Q: An arginine juts from a helix at this site, within reach of both chains of an antibody Fv. It belongs to the target, a YARHG domain-containing protein from Methylobacterium.

The target sequence is: MAAAASIVLAGTLPALAQSCDELWYQRNLIYKEAGYCFKTANAIRSFGNAGCRFDNQADVPLSARDRAEVDSIRSMERSMRCAP

The starting antibody is: VH: QVQLTESGPGLVAPSQSLSITCTVSGFSLTLYSVHWVRQPPGKGLEWLVVITVLGITYYNSALKSRLSISKDNSKSQVFLKMNSLQTDDTAMYYCARDSAFAYWGQGTTLTVSS VL: DIELTQSPATLSVTPGDSVSLSCRASQSIVMVLHWYQQKSHESPRLLIKYASTLMSGIPSRFSGSGSGTDFTLSINSVETEDFGMYFCQQDYGSPVTFGGGTKLEIK

How do the two meet?

A: Every structure and binding outcome here comes from computation, not measurement. Numbering runs sequentially along each chain, and antibody residues are marked heavy or light.

That arginine, target R65, rests against heavy Y58 and forms a salt bridge with light D91. The heavy chain covers a helical surface including target Y25, Q26, L29, E69, I73 and M76. The light chain reaches target E33 and A34 and the loop residues R53, F54, P61 and S63. This design is our first incumbent, the best so far, against which a mutant is judged.

Q: What happens to binding if we go with light V32N?

A: Predicted binding gets much weaker. The valine, in CDR-L1, lies against target P61 and S63. Asparagine is polar and costly to bury without a hydrogen-bond partner, which may matter in this background. The mutant has no reliable modelled position, though, so the cause is uncertain. Valine stays.

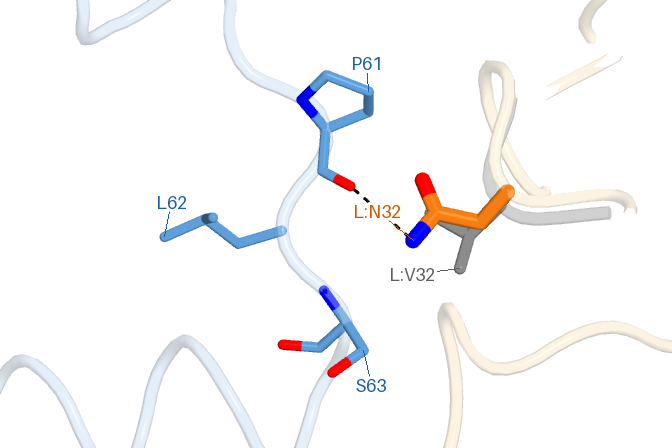
Light V32N beside target P61, L62 and S63, with the old side chain gray, the new one orange and target residues blue. Dashes in these pictures mark polar contacts in a single prediction; the description keeps to bonds found in a majority of the models.

Q: In the model, does heavy T30Q/light V32W tighten or loosen the complex?

A: It loosens the modelled complex greatly, and the incumbent stands. Heavy T30, in CDR-H1, hydrogen-bonds through its backbone to target Q26. Tryptophan could crowd target P61 where light V32 fits, but there is no dependable structure, and neither replacement can be blamed alone.

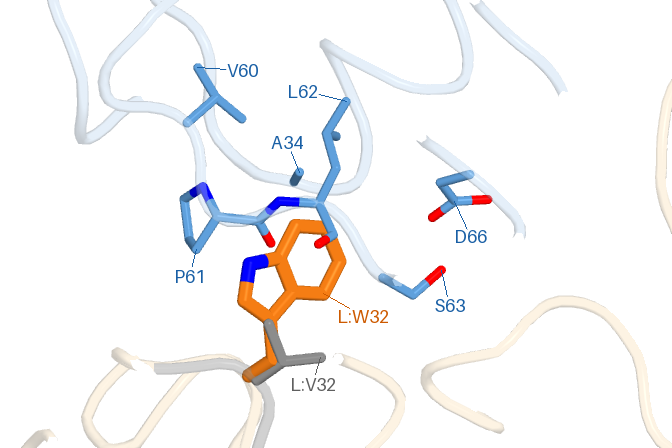
Light V32W, overlaid on the earlier design's pose, near target A34, P61, S63 and D66.

Q: How would heavy L31F/heavy I56V/light V32A change the interaction?

A: It would be expected to weaken it sharply, so none is kept. Heavy L31 in CDR-H1 leans on target Y25, while heavy I56 in CDR-H2 only grazes target S72. Phenylalanine adds bulk, and alanine at light 32 offers target P61 less surface. Either might hurt, but the mutant cannot be placed with confidence.

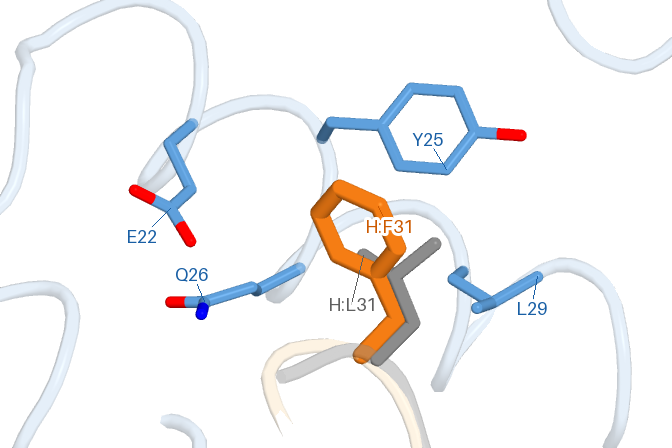
Heavy L31F, overlaid on the earlier design's pose, near target E22, Y25, Q26 and L29.

Q: Suppose we introduce light Y92H. What happens to binding?

A: Predicted binding increases, and this mutant becomes the incumbent. In CDR-L3, tyrosine and histidine make the same backbone-to-backbone hydrogen bond with target A64. The smaller, more polar ring may suit the surroundings better, but the contacts do not explain the gain.

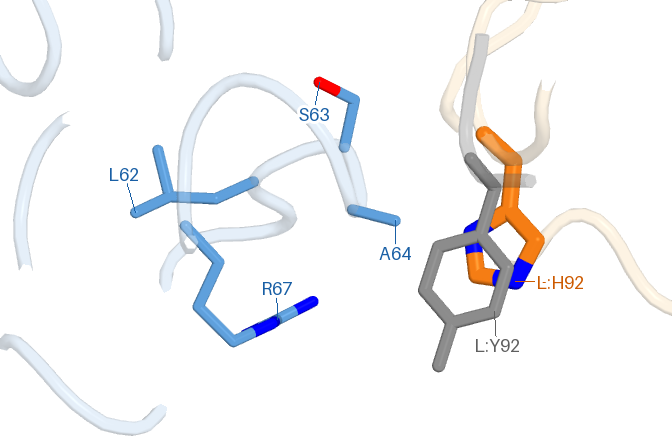
Light Y92H beside target L62, S63, A64 and R67.

Q: What happens if we go with heavy L31I?

A: Computed binding gets weaker, so leucine stays. Both isomers rest on target Y25. Elsewhere, heavy T30 gains a hydrogen bond to target E22, while light Y50 loses its contact with target P61. Isoleucine branches closer to the backbone, which may nudge the fit enough to be felt across the interface.

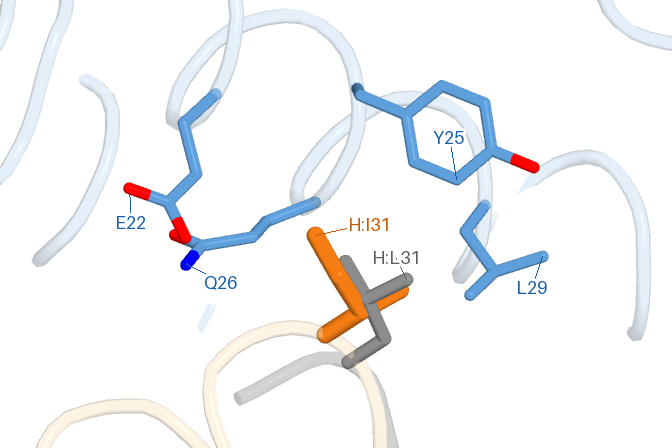
Heavy L31I beside target E22, Y25, Q26 and L29.

Q: Does heavy A100P/light V32F tighten or loosen the complex?

A: It loosens it severely in the model, and both are dropped. Heavy A100, in CDR-H3, has no lasting target contact, but proline could distort its loop. Phenylalanine puts a large ring where light V32 meets target P61. With no trustworthy arrangement for the mutant, both explanations remain guesses.

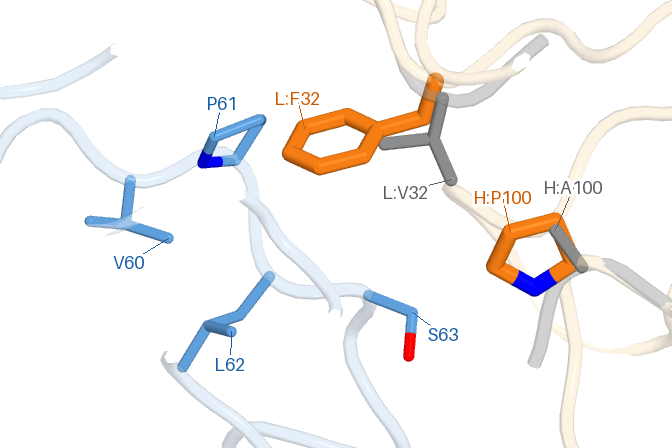
Light V32F and heavy A100P, overlaid on the earlier design's pose, with target V60, P61, L62 and S63.

Q: How would heavy Y32S/light Y50G/light S52F change the interaction?

A: The prediction is a far weaker interaction, so the incumbent holds. Heavy Y32, in CDR-H1, covers target L29. In CDR-L2, light Y50 lies against target A34 and P61, and both its backbone and light S52 hydrogen-bond to target R53. Stripping away the tyrosine rings and the serine hydroxyl plausibly costs both packing and polar bonding, although no clear structure emerges to apportion the loss.

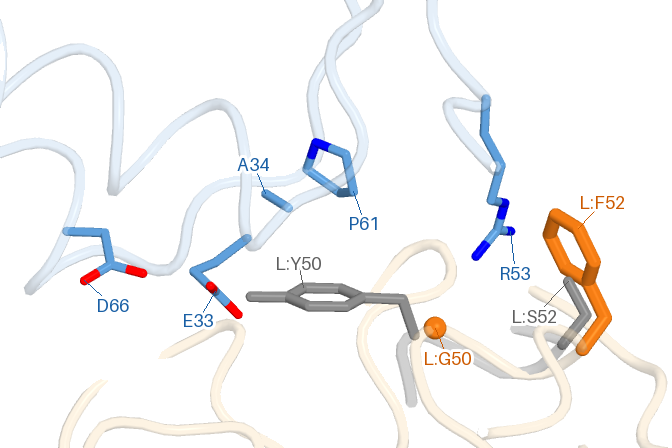
Light Y50G/S52F, overlaid on the earlier design's pose, near target E33, A34, R53 and P61.

Q: Say we introduce heavy T30L/light Y50R. What happens to binding?

A: Predicted binding decreases steeply. Light R50 keeps the backbone bond to target R53 and the contact with A34, and adds a salt bridge to target D66 and hydrogen bonds to the backbones of E33 and P61. Heavy L30 bonds through its backbone to target Q18 instead of Q26. Meanwhile, heavy T52 and L54 lose their hydrogen bonds to target E69. The attractive new contacts may come at the expense of the heavy chain's hold there. Neither replacement is kept.

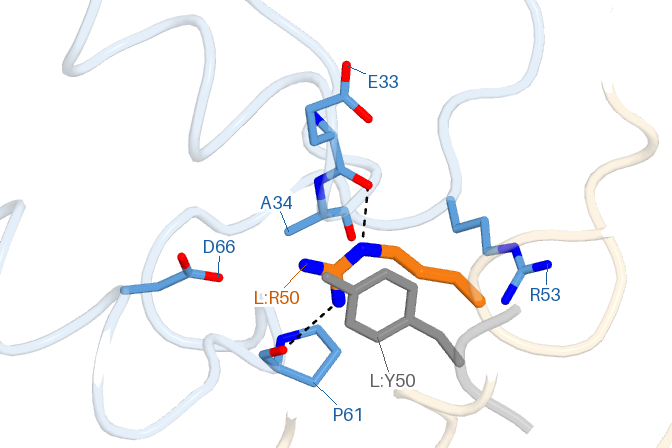
Light Y50R among target E33, A34, R53, P61 and D66.

Q: What happens to binding with heavy V53L?

A: Nothing really; the prediction is roughly unchanged. In the incumbent, this CDR-H2 valine touches target Q26. The longer leucine reaches target E69 too, without evident benefit, so the incumbent remains.

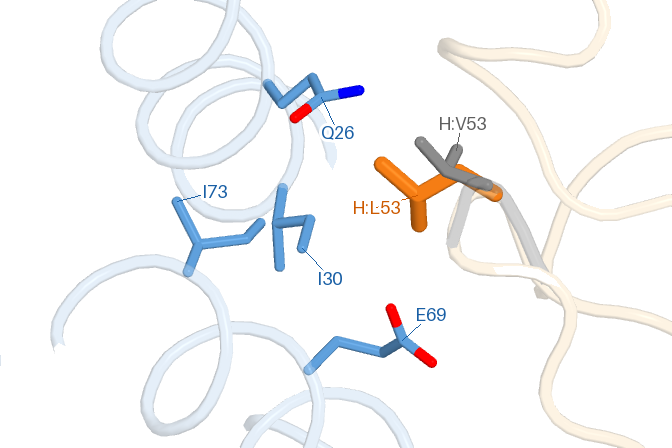
Heavy V53L beside target Q26, I30, E69 and I73.

Q: Does heavy V53L/light M31L/light V96D tighten or loosen the modelled complex?

A: It tightens the modelled complex, and all three pass into the new incumbent. Heavy L53 again touches target Q26 and E69. Light L31, in CDR-L1, sits against target F54 and P61 just as methionine does. In CDR-L3, light V96 hardly reaches target R65, whereas aspartate forms a salt bridge with it. That charge pairing is a plausible source of the gain, but it is not tested alone.

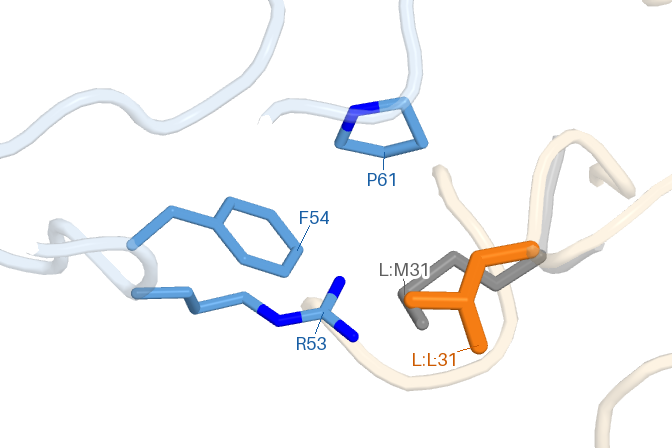
Light M31L beside target R53, F54 and P61.

Q: How would light Y50I change the interaction?

A: It likely wouldn't change it, according to the model. Isoleucine retains the contact with target A34 and the backbone bond to R53, while trading packing against target P61 for packing against R53. A sizeable nonpolar side chain seems able to stand in for the ring. The incumbent keeps tyrosine.

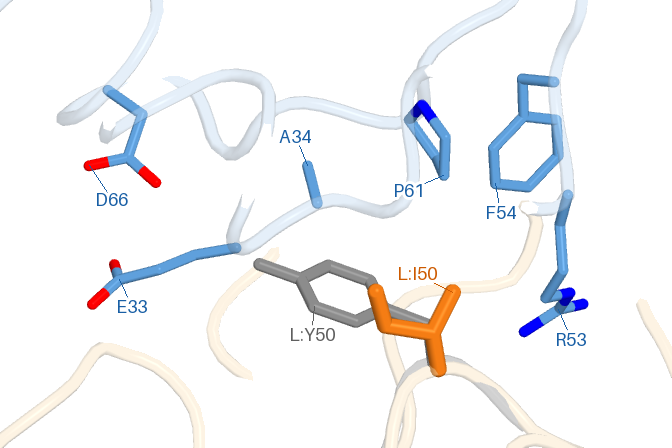
Light Y50I among target A34, R53, F54 and P61.

Q: Suppose we introduce light V32N/S94D. What happens to binding?

A: Predicted binding increases, making this the incumbent. Light N32 still lies against target P61 and now hydrogen-bonds to its backbone. In CDR-L3, light S94 has no stable contact, but aspartate presses against target R65 and forms a salt bridge, while light D91 loses its own bridge to that arginine.

Light V32N alone is strongly unfavorable in the starting design. Perhaps the acidic residues now around target R65 steady the complex so that asparagine finds its partner. Whether light S94D or the earlier replacements make the difference is unresolved.

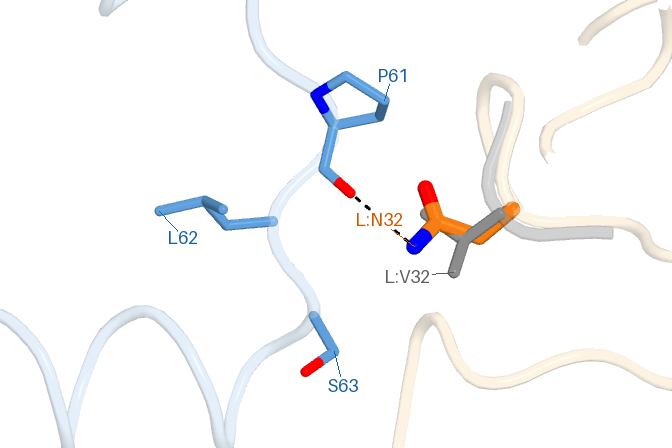
Light V32N beside target P61, L62 and S63.

Q: What happens if we go with light L31D/D91Q/D96Q?

A: Computed binding gets far weaker, and none is carried forward. Light L31D puts a charge against the nonpolar target F54 and P61, and light D96Q removes a charge paired with target R65. Light D91Q might ease repulsion from nearby target D66, but any benefit is hidden. The mutant settles into no convincing position, so these are inferences from the incumbent's contacts.

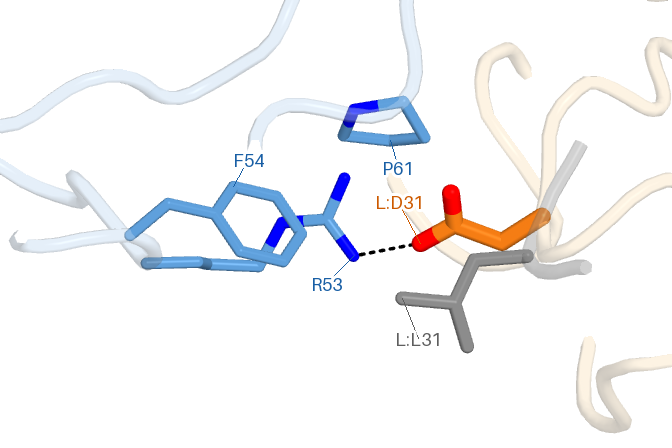
Light L31D beside target R53, F54 and P61.

Q: Does heavy S99G tighten or loosen the complex?

A: Neither; modelled binding is about the same, and serine stays. Glycine gives up this CDR-H3 residue's hydrogen bond to target D66. However, heavy L31 gains contact with target L29, and light D91 no longer sits close to the like charge of target D66. These changes may offset one another.

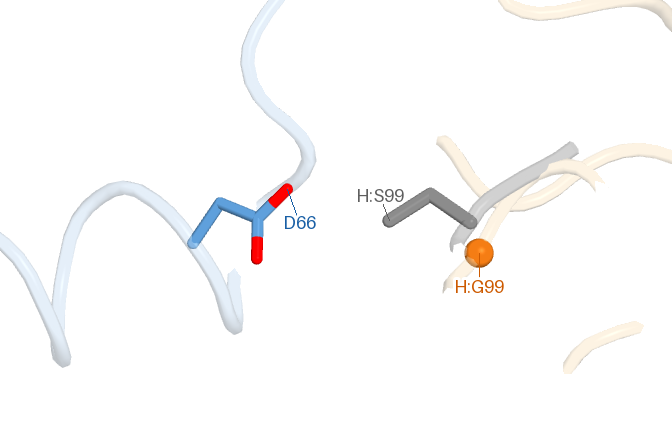
Heavy S99G beside target D66.

Q: How would heavy S99K/light L31Y/light N32W change the interaction?

A: It is predicted to weaken it greatly, so the incumbent stays. Heavy K99 turns the hydrogen bond with target D66 into a salt bridge. Light Y31 keeps target F54, exchanges P61 for R53 and bonds to the backbone of A34. Light W32 keeps the bond to the backbone of target P61 but leans on A34.

The antibody also shifts. CDR-H1 loses its contacts with target Y25, Q26 and L29 and meets Q18 and E22 instead. The larger side chains may together push it off a better fit.

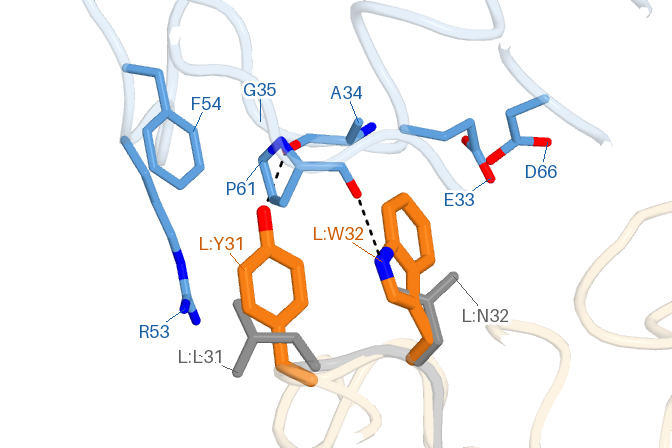
Light L31Y/N32W, with the old binder overlaid on the new pose, near target A34, R53, F54 and P61.

Q: Which design comes out best overall?

A: The one carrying heavy V53L and light M31L/V32N/Y92H/S94D/V96D. It is predicted to bind far better than the start, with a confidently modelled interface.

Its sequence is: VH: QVQLTESGPGLVAPSQSLSITCTVSGFSLTLYSVHWVRQPPGKGLEWLVVITLLGITYYNSALKSRLSISKDNSKSQVFLKMNSLQTDDTAMYYCARDSAFAYWGQGTTLTVSS VL: DIELTQSPATLSVTPGDSVSLSCRASQSIVLNLHWYQQKSHESPRLLIKYASTLMSGIPSRFSGSGSGTDFTLSINSVETEDFGMYFCQQDHGDPDTFGGGTKLEIK

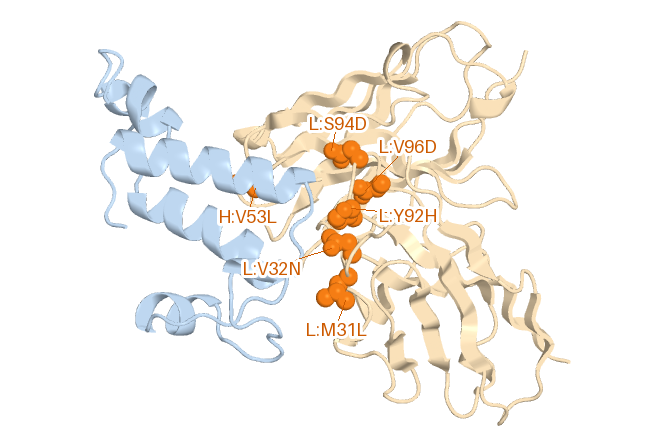
The whole final complex, with the target pale blue, the binder pale orange and side chains that differ from the start as orange spheres.

Q: What does this target want from a binder?

A: The predictions favor acidic side chains at light 94 and 96 around target R65, which heavy V50 and Y58 also flank, though both aspartates arrive alongside other replacements. Histidine at light 92 is favored in its own right.

Along the target's loops, they favor nonpolar leucine at light 31 against F54 and P61, and a modest side chain at light 32: valine in the starting context, or asparagine with the revised CDR-L3. Light 50 accepts tyrosine or isoleucine. The best design also retains hydrogen bonds from light S52 and T53 to target R53, and light K49's salt bridge to target E33.

On the helices, they favor keeping heavy T30, L31 and Y32 on target Q26, Y25 and L29, heavy T52 and L54 bonded to target E69, and that leucine against target I73 and M76. Heavy 53 tolerates valine or leucine, and heavy 99 serine or glycine.

They disfavor isoleucine at heavy 31, and combinations that put an aromatic ring at light 32, a charge at light 31, or glycine or arginine at light 50. A new salt bridge to target D66 does not rescue mutants that lose the heavy chain's established contacts with the helices.